Scientist: This site on a GRAM domain-containing protein from Mesangiospermae is mostly strands, with aromatic side chains beside polar and charged ones. How does a nanobody cover the rings while satisfying their hydrogen-bonding neighbours?

The target is: MAEGGYEKVFQNTFENAPEEKLLKYYGCYLSTSAGPVAGVLYLSTAKVAFCSDDPLSYKVPESEEVRMSYYKVVITLQQLKAVNASTSKTNSVEKYIQIISVDNHEFWFMGFVYYDSAVKNLQGVLQARQS

The starting nanobody is: QVQLVESGGALVQPGGSLRLSCAASGFSVSTHAMRWYRQAPGKEREWVAGISKMIGTIWYEDSVKGRFTISRDDARNTVYLQMNSLKPEDTAVYYCAKQSEVTILGLYDYWGQGTQVTVSS

Predicted starting complex, target first:
Amino acid sequence: MAEGGYEKVFQNTFENAPEEKLLKYYGCYLSTSAGPVAGVLYLSTAKVAFCSDDPLSYKVPESEEVRMSYYKVVITLQQLKAVNASTSKTNSVEKYIQIISVDNHEFWFMGFVYYDSAVKNLQGVLQARQS
Amino acid sequence: QVQLVESGGALVQPGGSLRLSCAASGFSVSTHAMRWYRQAPGKEREWVAGISKMIGTIWYEDSVKGRFTISRDDARNTVYLQMNSLKPEDTAVYYCAKQSEVTILGLYDYWGQGTQVTVSS
Repeated sequence: MAEGGYEKVFQNTFENAPEEKLLKYYGCYLSTSAGPVAGVLYLSTAKVAFCSDDPLSYKVPESEEVRMSYYKVVITLQQLKAVNASTSKTNSVEKYIQIISVDNHEFWFMGFVYYDSAVKNLQGVLQARQS
Repeated sequence: QVQLVESGGALVQPGGSLRLSCAASGFSVSTHAMRWYRQAPGKEREWVAGISKMIGTIWYEDSVKGRFTISRDDARNTVYLQMNSLKPEDTAVYYCAKQSEVTILGLYDYWGQGTQVTVSS
């Protein structure tokens, strides 16, 4: 991807306010029941948002058409309840970030190259919202 | 086929204890976020407790902290809610729920039929 490409991807991928600014982005995996899905976690002035690197195929209901779509998670900063750092009990080198929304759904992310930065910035946004 | 069956609800006096069970089939409780909700007469359904899918992290609604304990038995594929120091305001139908994964088609939680807990003199 060209230099500055993740900001453009963010603007094209999510519905963003005109004044919204991208602050950070992190390569990682979203945990799903079908296994980890590689993608990018974006932190902006308004949301935490994930989009998978690749679309996944699915069959359109009541059709023979096969379509492609990306895994997406969008959590506004107002919807954030908790950001927890965690480590696998079965593999101590595997590190996770659990995000909990105010409706108490959980989302697990793993495989960060820059894990400590991701934890710091995500927790920092949650703390700043309270002031 | 996902199925959740709650049991253990009863009439109990204030200060008493109950243990609710949620027997799951069609999936493993160890690989999914599991939750307890309750709905009192005339009120909206509210979240009570959760156990996470990855490492079994547990969290509770503030009003039940220290009184209720959620746990999971992977071998029996069952989730429990131990309820101690019960109060009249705990009277509700209690539901077990499985949080769906994030999918292309969005989020969808699965619910059991519920079990009635009544706390009164």

Colleague: We can compare variants, numbering each chain sequentially rather than by an antibody scheme. All structures and binding effects here are computed, not measured.

Scientist: Take W59K in the binder's CDR2. The tryptophan lies against target I100 and E106 and hydrogen-bonds to N104.

Colleague: It is predicted to be tolerated, with no real gain, so the start remains the current lead. Lysine finds no steady contact, and binder S52 leaves target W108. However, binder K53 trades its bond to the backbone of target S31 for one to the side chain, and the binder's I55 backbone bonds to target K89, which may compensate.

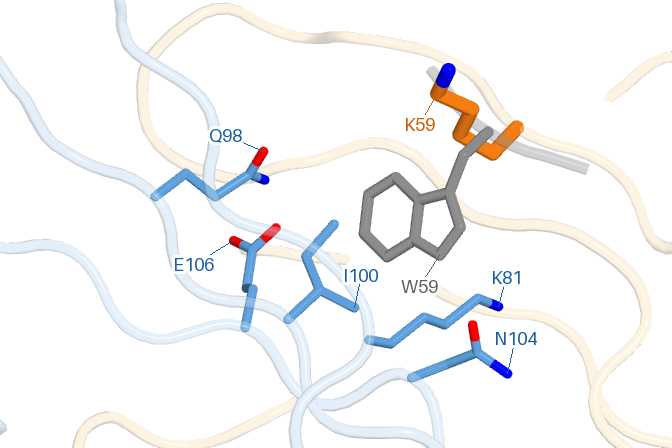
W59K near target I100, N104 and E106, with the old side chain gray, the new one orange and target residues blue. Each close-up shows one of several predicted models, with close polar atoms joined by dashes; some don't hold up in repeat predictions, and the text doesn't count them.

Scientist: What about T103F in CDR3, where threonine only grazes target Y71?

Colleague: That change is predicted to be advantageous and is carried forward. Phenylalanine meets target L30, Y71 and F107, while binder V102 loses target V73 and F107. The ring probably covers nonpolar surface that threonine cannot reach.

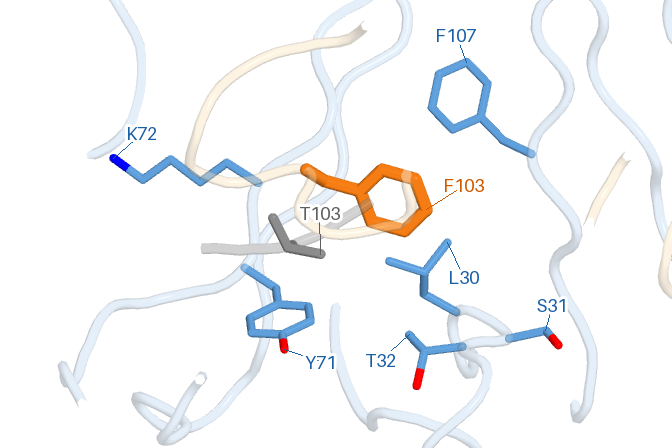
T103F with target L30, Y71 and F107.

Scientist: Q99E alters a CDR3 glutamine that rests on target H105 and bonds to the backbone of E106. How does it fare?

Colleague: The prediction is severely damaging, and no reliable pose emerges. Glutamate cannot donate a hydrogen bond as the amide can, and it brings negative charge near target E106; either might matter.

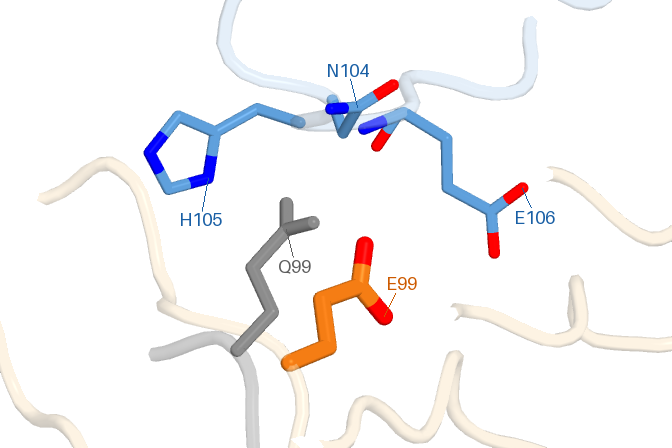
Q99E with target N104, H105 and E106.

Scientist: And A33S in CDR1, where alanine touches target E106?

Colleague: Predicted to be advantageous, it joins the current lead. Serine keeps the contact and adds a hydrogen bond to E106. Its hydroxyl plausibly gives the carboxylate a partner with little added bulk.

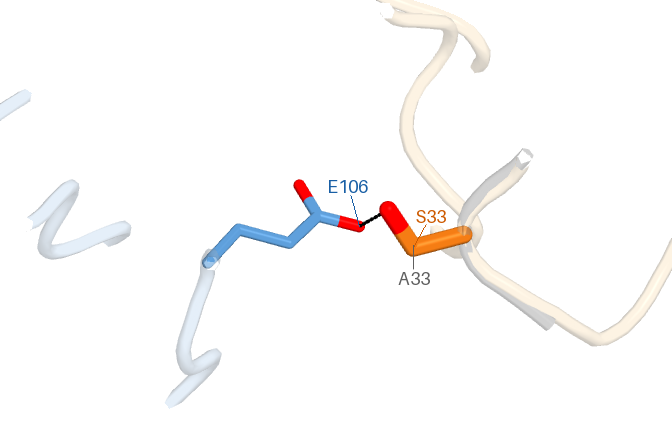
A33S with target E106.

Scientist: CDR3's D109 hydrogen-bonds to target H105. What does D109S do?

Colleague: It is expected to be highly damaging, so aspartate stays. Serine hardly reaches H105, suggesting that the histidine needs the carboxylate's length or charge.

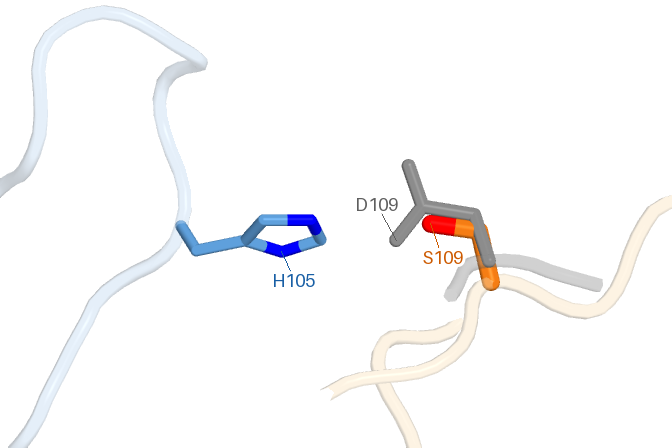
D109S with target H105.

Scientist: How about S52N, at a CDR2 serine lying against target W108?

Colleague: This candidate is predicted to be very damaging. It cannot be placed confidently on the target, so crowding beside the indole is only a possible explanation.

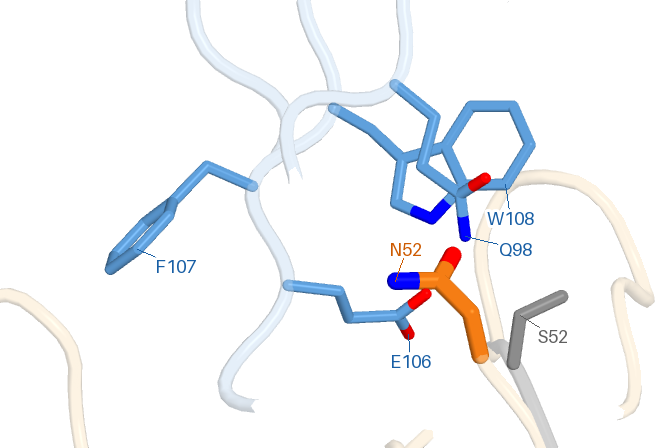
S52N laid onto the earlier design's pose, with target Q98, E106 and W108.

Scientist: Binder S33 now touches and bonds to target E106. What happens with S33R?

Colleague: Arginine is predicted to be strongly damaging, and there is no dependable pose. Its charge complements glutamate, but the space may be too small for it.

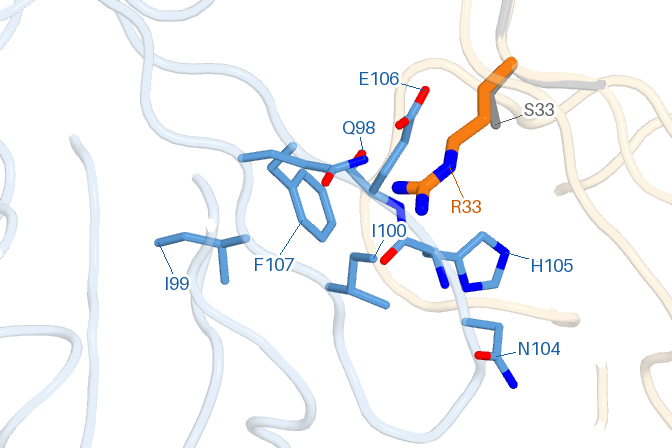
S33R laid onto the earlier design's pose, with target Q98, I100 and E106.

Scientist: L107V shortens a CDR3 leucine that contacts target H105 and F107. What follows?

Colleague: The change is predicted to be advantageous and is kept. Valine retains both partners. Elsewhere, binder K53 gains a bond to target S31 and binder I55 engages target K89, while a few other contacts lapse. The smaller residue may let the loops settle differently.

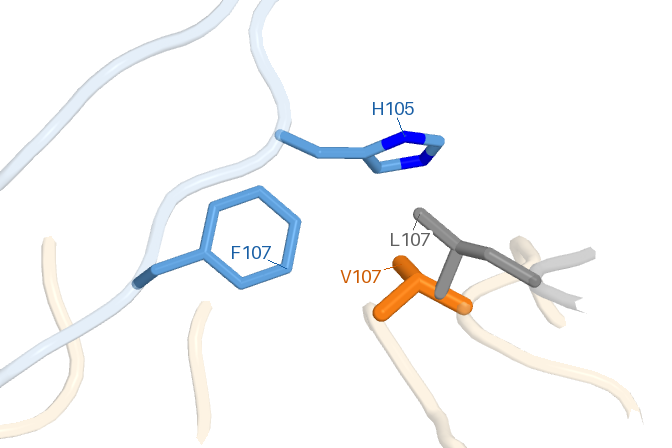
L107V with target H105 and F107.

Scientist: In the current lead, binder F103 now lies against target L56, S57, Y58, S69 and Y71. What of F103L?

Colleague: Leucine is predicted to be tolerated, ranking about level, so phenylalanine stays. It keeps those partners except S57, which suggests that nonpolar bulk matters more here than aromaticity.

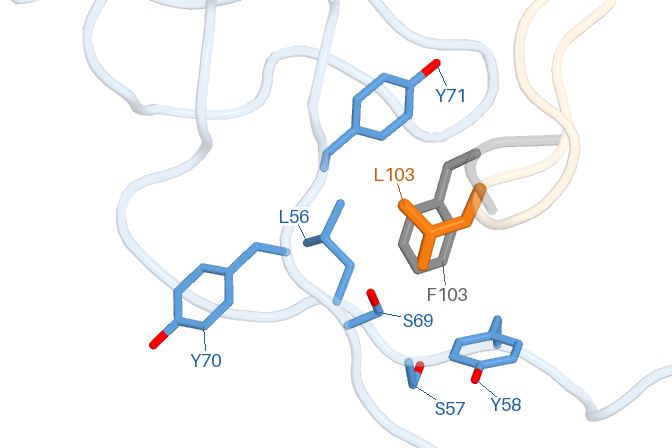
F103L with target L56, Y58, S69 and Y71.

Scientist: Next door in CDR3, I104 leans on target Y58. How does I104Y compare?

Colleague: It comes out as advantageous in the predictions and enters the current lead. Tyrosine also leans on Y58, so the contacts alone don't explain the gain, though pairing two rings may help.

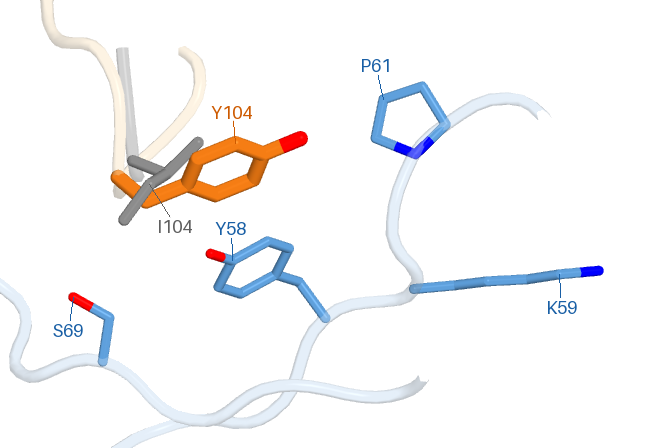
I104Y with target Y58, K59, P61 and S69.

Scientist: F103Y adds a hydroxyl to the binder ring that contacts target L56, Y58, S69 and Y71. What is the effect?

Colleague: It is predicted to be damaging and is dropped. Tyrosine keeps those contacts and even bonds to the target backbone at L56, S57 and Y58. Those bonds may not repay the cost of stripping water from the polar groups.

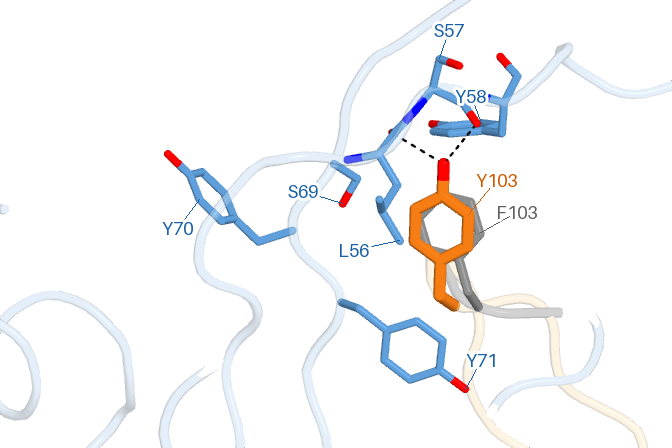
F103Y with target L56, S57, Y58 and Y71.

Scientist: Consider S52Y, at the CDR2 serine beside target W108.

Colleague: Tyrosine there is predicted to be severely damaging, with no trustworthy pose. Together with the asparagine result, this suggests room for only a small side chain.

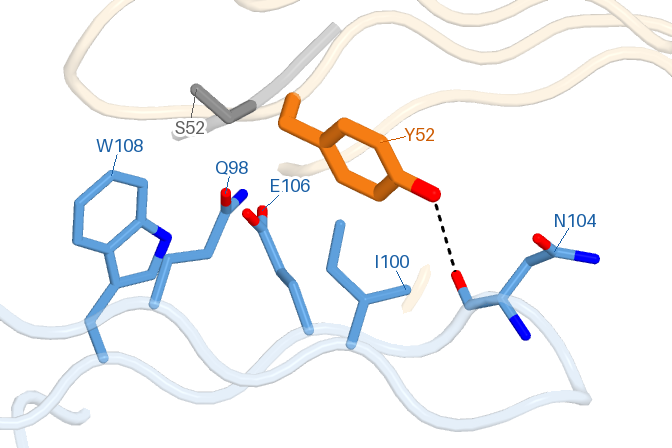
S52Y with target Q98, E106 and W108.

Scientist: What does W59K do in the current lead? The tryptophan still contacts target I100 and E106 and bonds to N104.

Colleague: In this background it is predicted to be damaging, so tryptophan stays. Lysine merely brushes target N84, and nothing is gained elsewhere. The earlier tolerance may have depended on compensating bonds, one of which, from binder K53 to target S31, is already present.

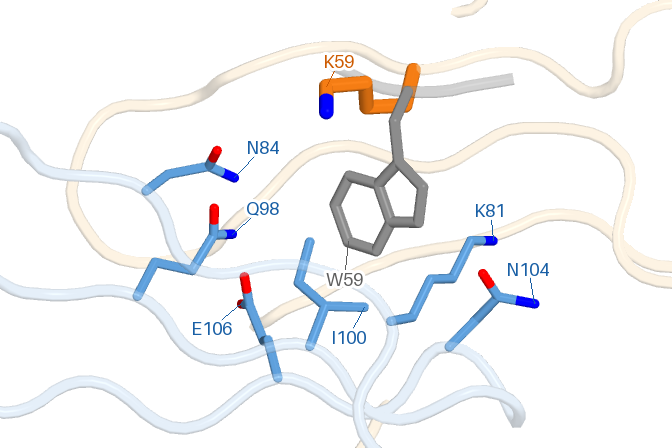
W59K with target N84, I100, N104 and E106.

Scientist: Q99N shortens the binder amide that touches target H105 and bonds to the E106 backbone. How does that rank?

Colleague: Far lower: it is predicted to be highly damaging and yields no reliable pose. Since glutamate also fares badly, the position seems to need both glutamine's reach and its neutral amide.

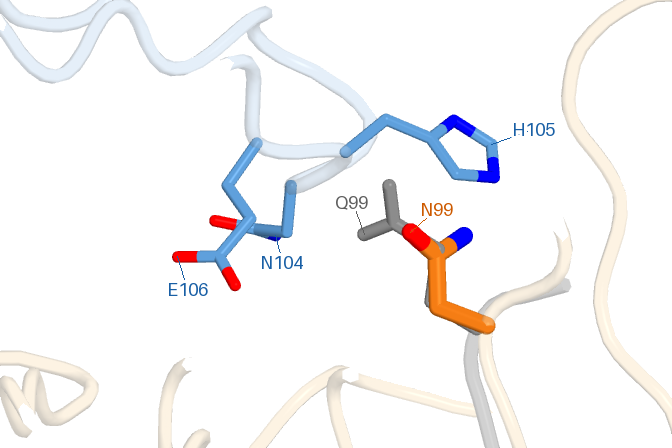
Q99N with target N104, H105 and E106.

Scientist: And S33Y, replacing the CDR1 serine bonded to target E106?

Colleague: A very damaging change, by prediction. Tyrosine lies against target H105 and E106 but lacks serine's hydrogen bond, and binder W59 loses its bond to target N104. As with arginine, bulk probably disturbs this polar patch.

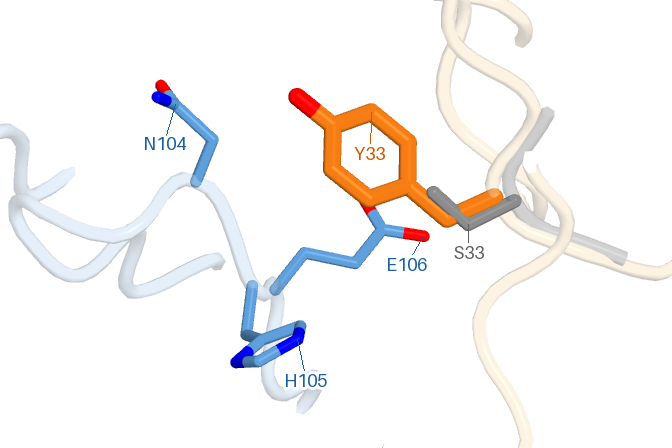
S33Y with target N104, H105 and E106.

Scientist: Which candidate ranks highest overall?

Colleague: The one carrying A33S, T103F, I104Y and L107V. Its modelled interface is confident, and its predicted binding is far better than the start's.

Its sequence is: QVQLVESGGALVQPGGSLRLSCAASGFSVSTHSMRWYRQAPGKEREWVAGISKMIGTIWYEDSVKGRFTISRDDARNTVYLQMNSLKPEDTAVYYCAKQSEVFYLGVYDYWGQGTQVTVSS

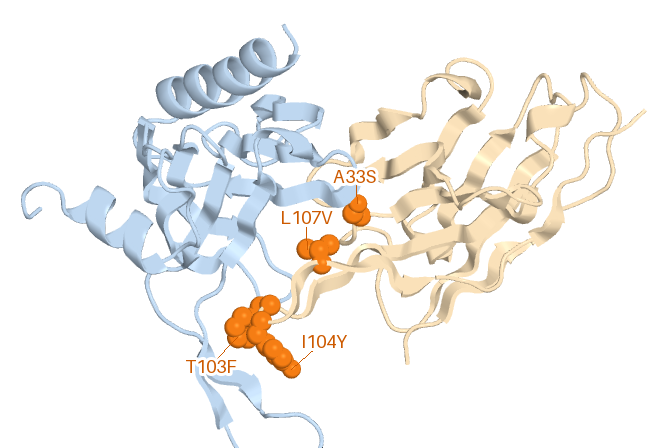
The whole final complex, with the target pale blue, the binder pale orange and side chains that differ from the start as orange spheres.

Scientist: So what does this target want from a binder?

Colleague: Along the target strand from N104 to W108, the predictions favor closely fitted side chains. On the binder, that means a small hydroxyl at 33, glutamine at 99 and aspartate at 109 for hydrogen bonds, with serine at 52, tryptophan at 59 and a compact valine at 107. For the target patch around Y58 and Y71, they favor phenylalanine or leucine at binder position 103 and tyrosine at 104.

They disfavor larger residues at binder positions 33 and 52, a shorter or acidic one at 99, serine at 109, tyrosine at 103 and, in the best background, lysine at 59. An added hydrogen bond or a complementary charge appears to help only where the group carrying it suits its surroundings.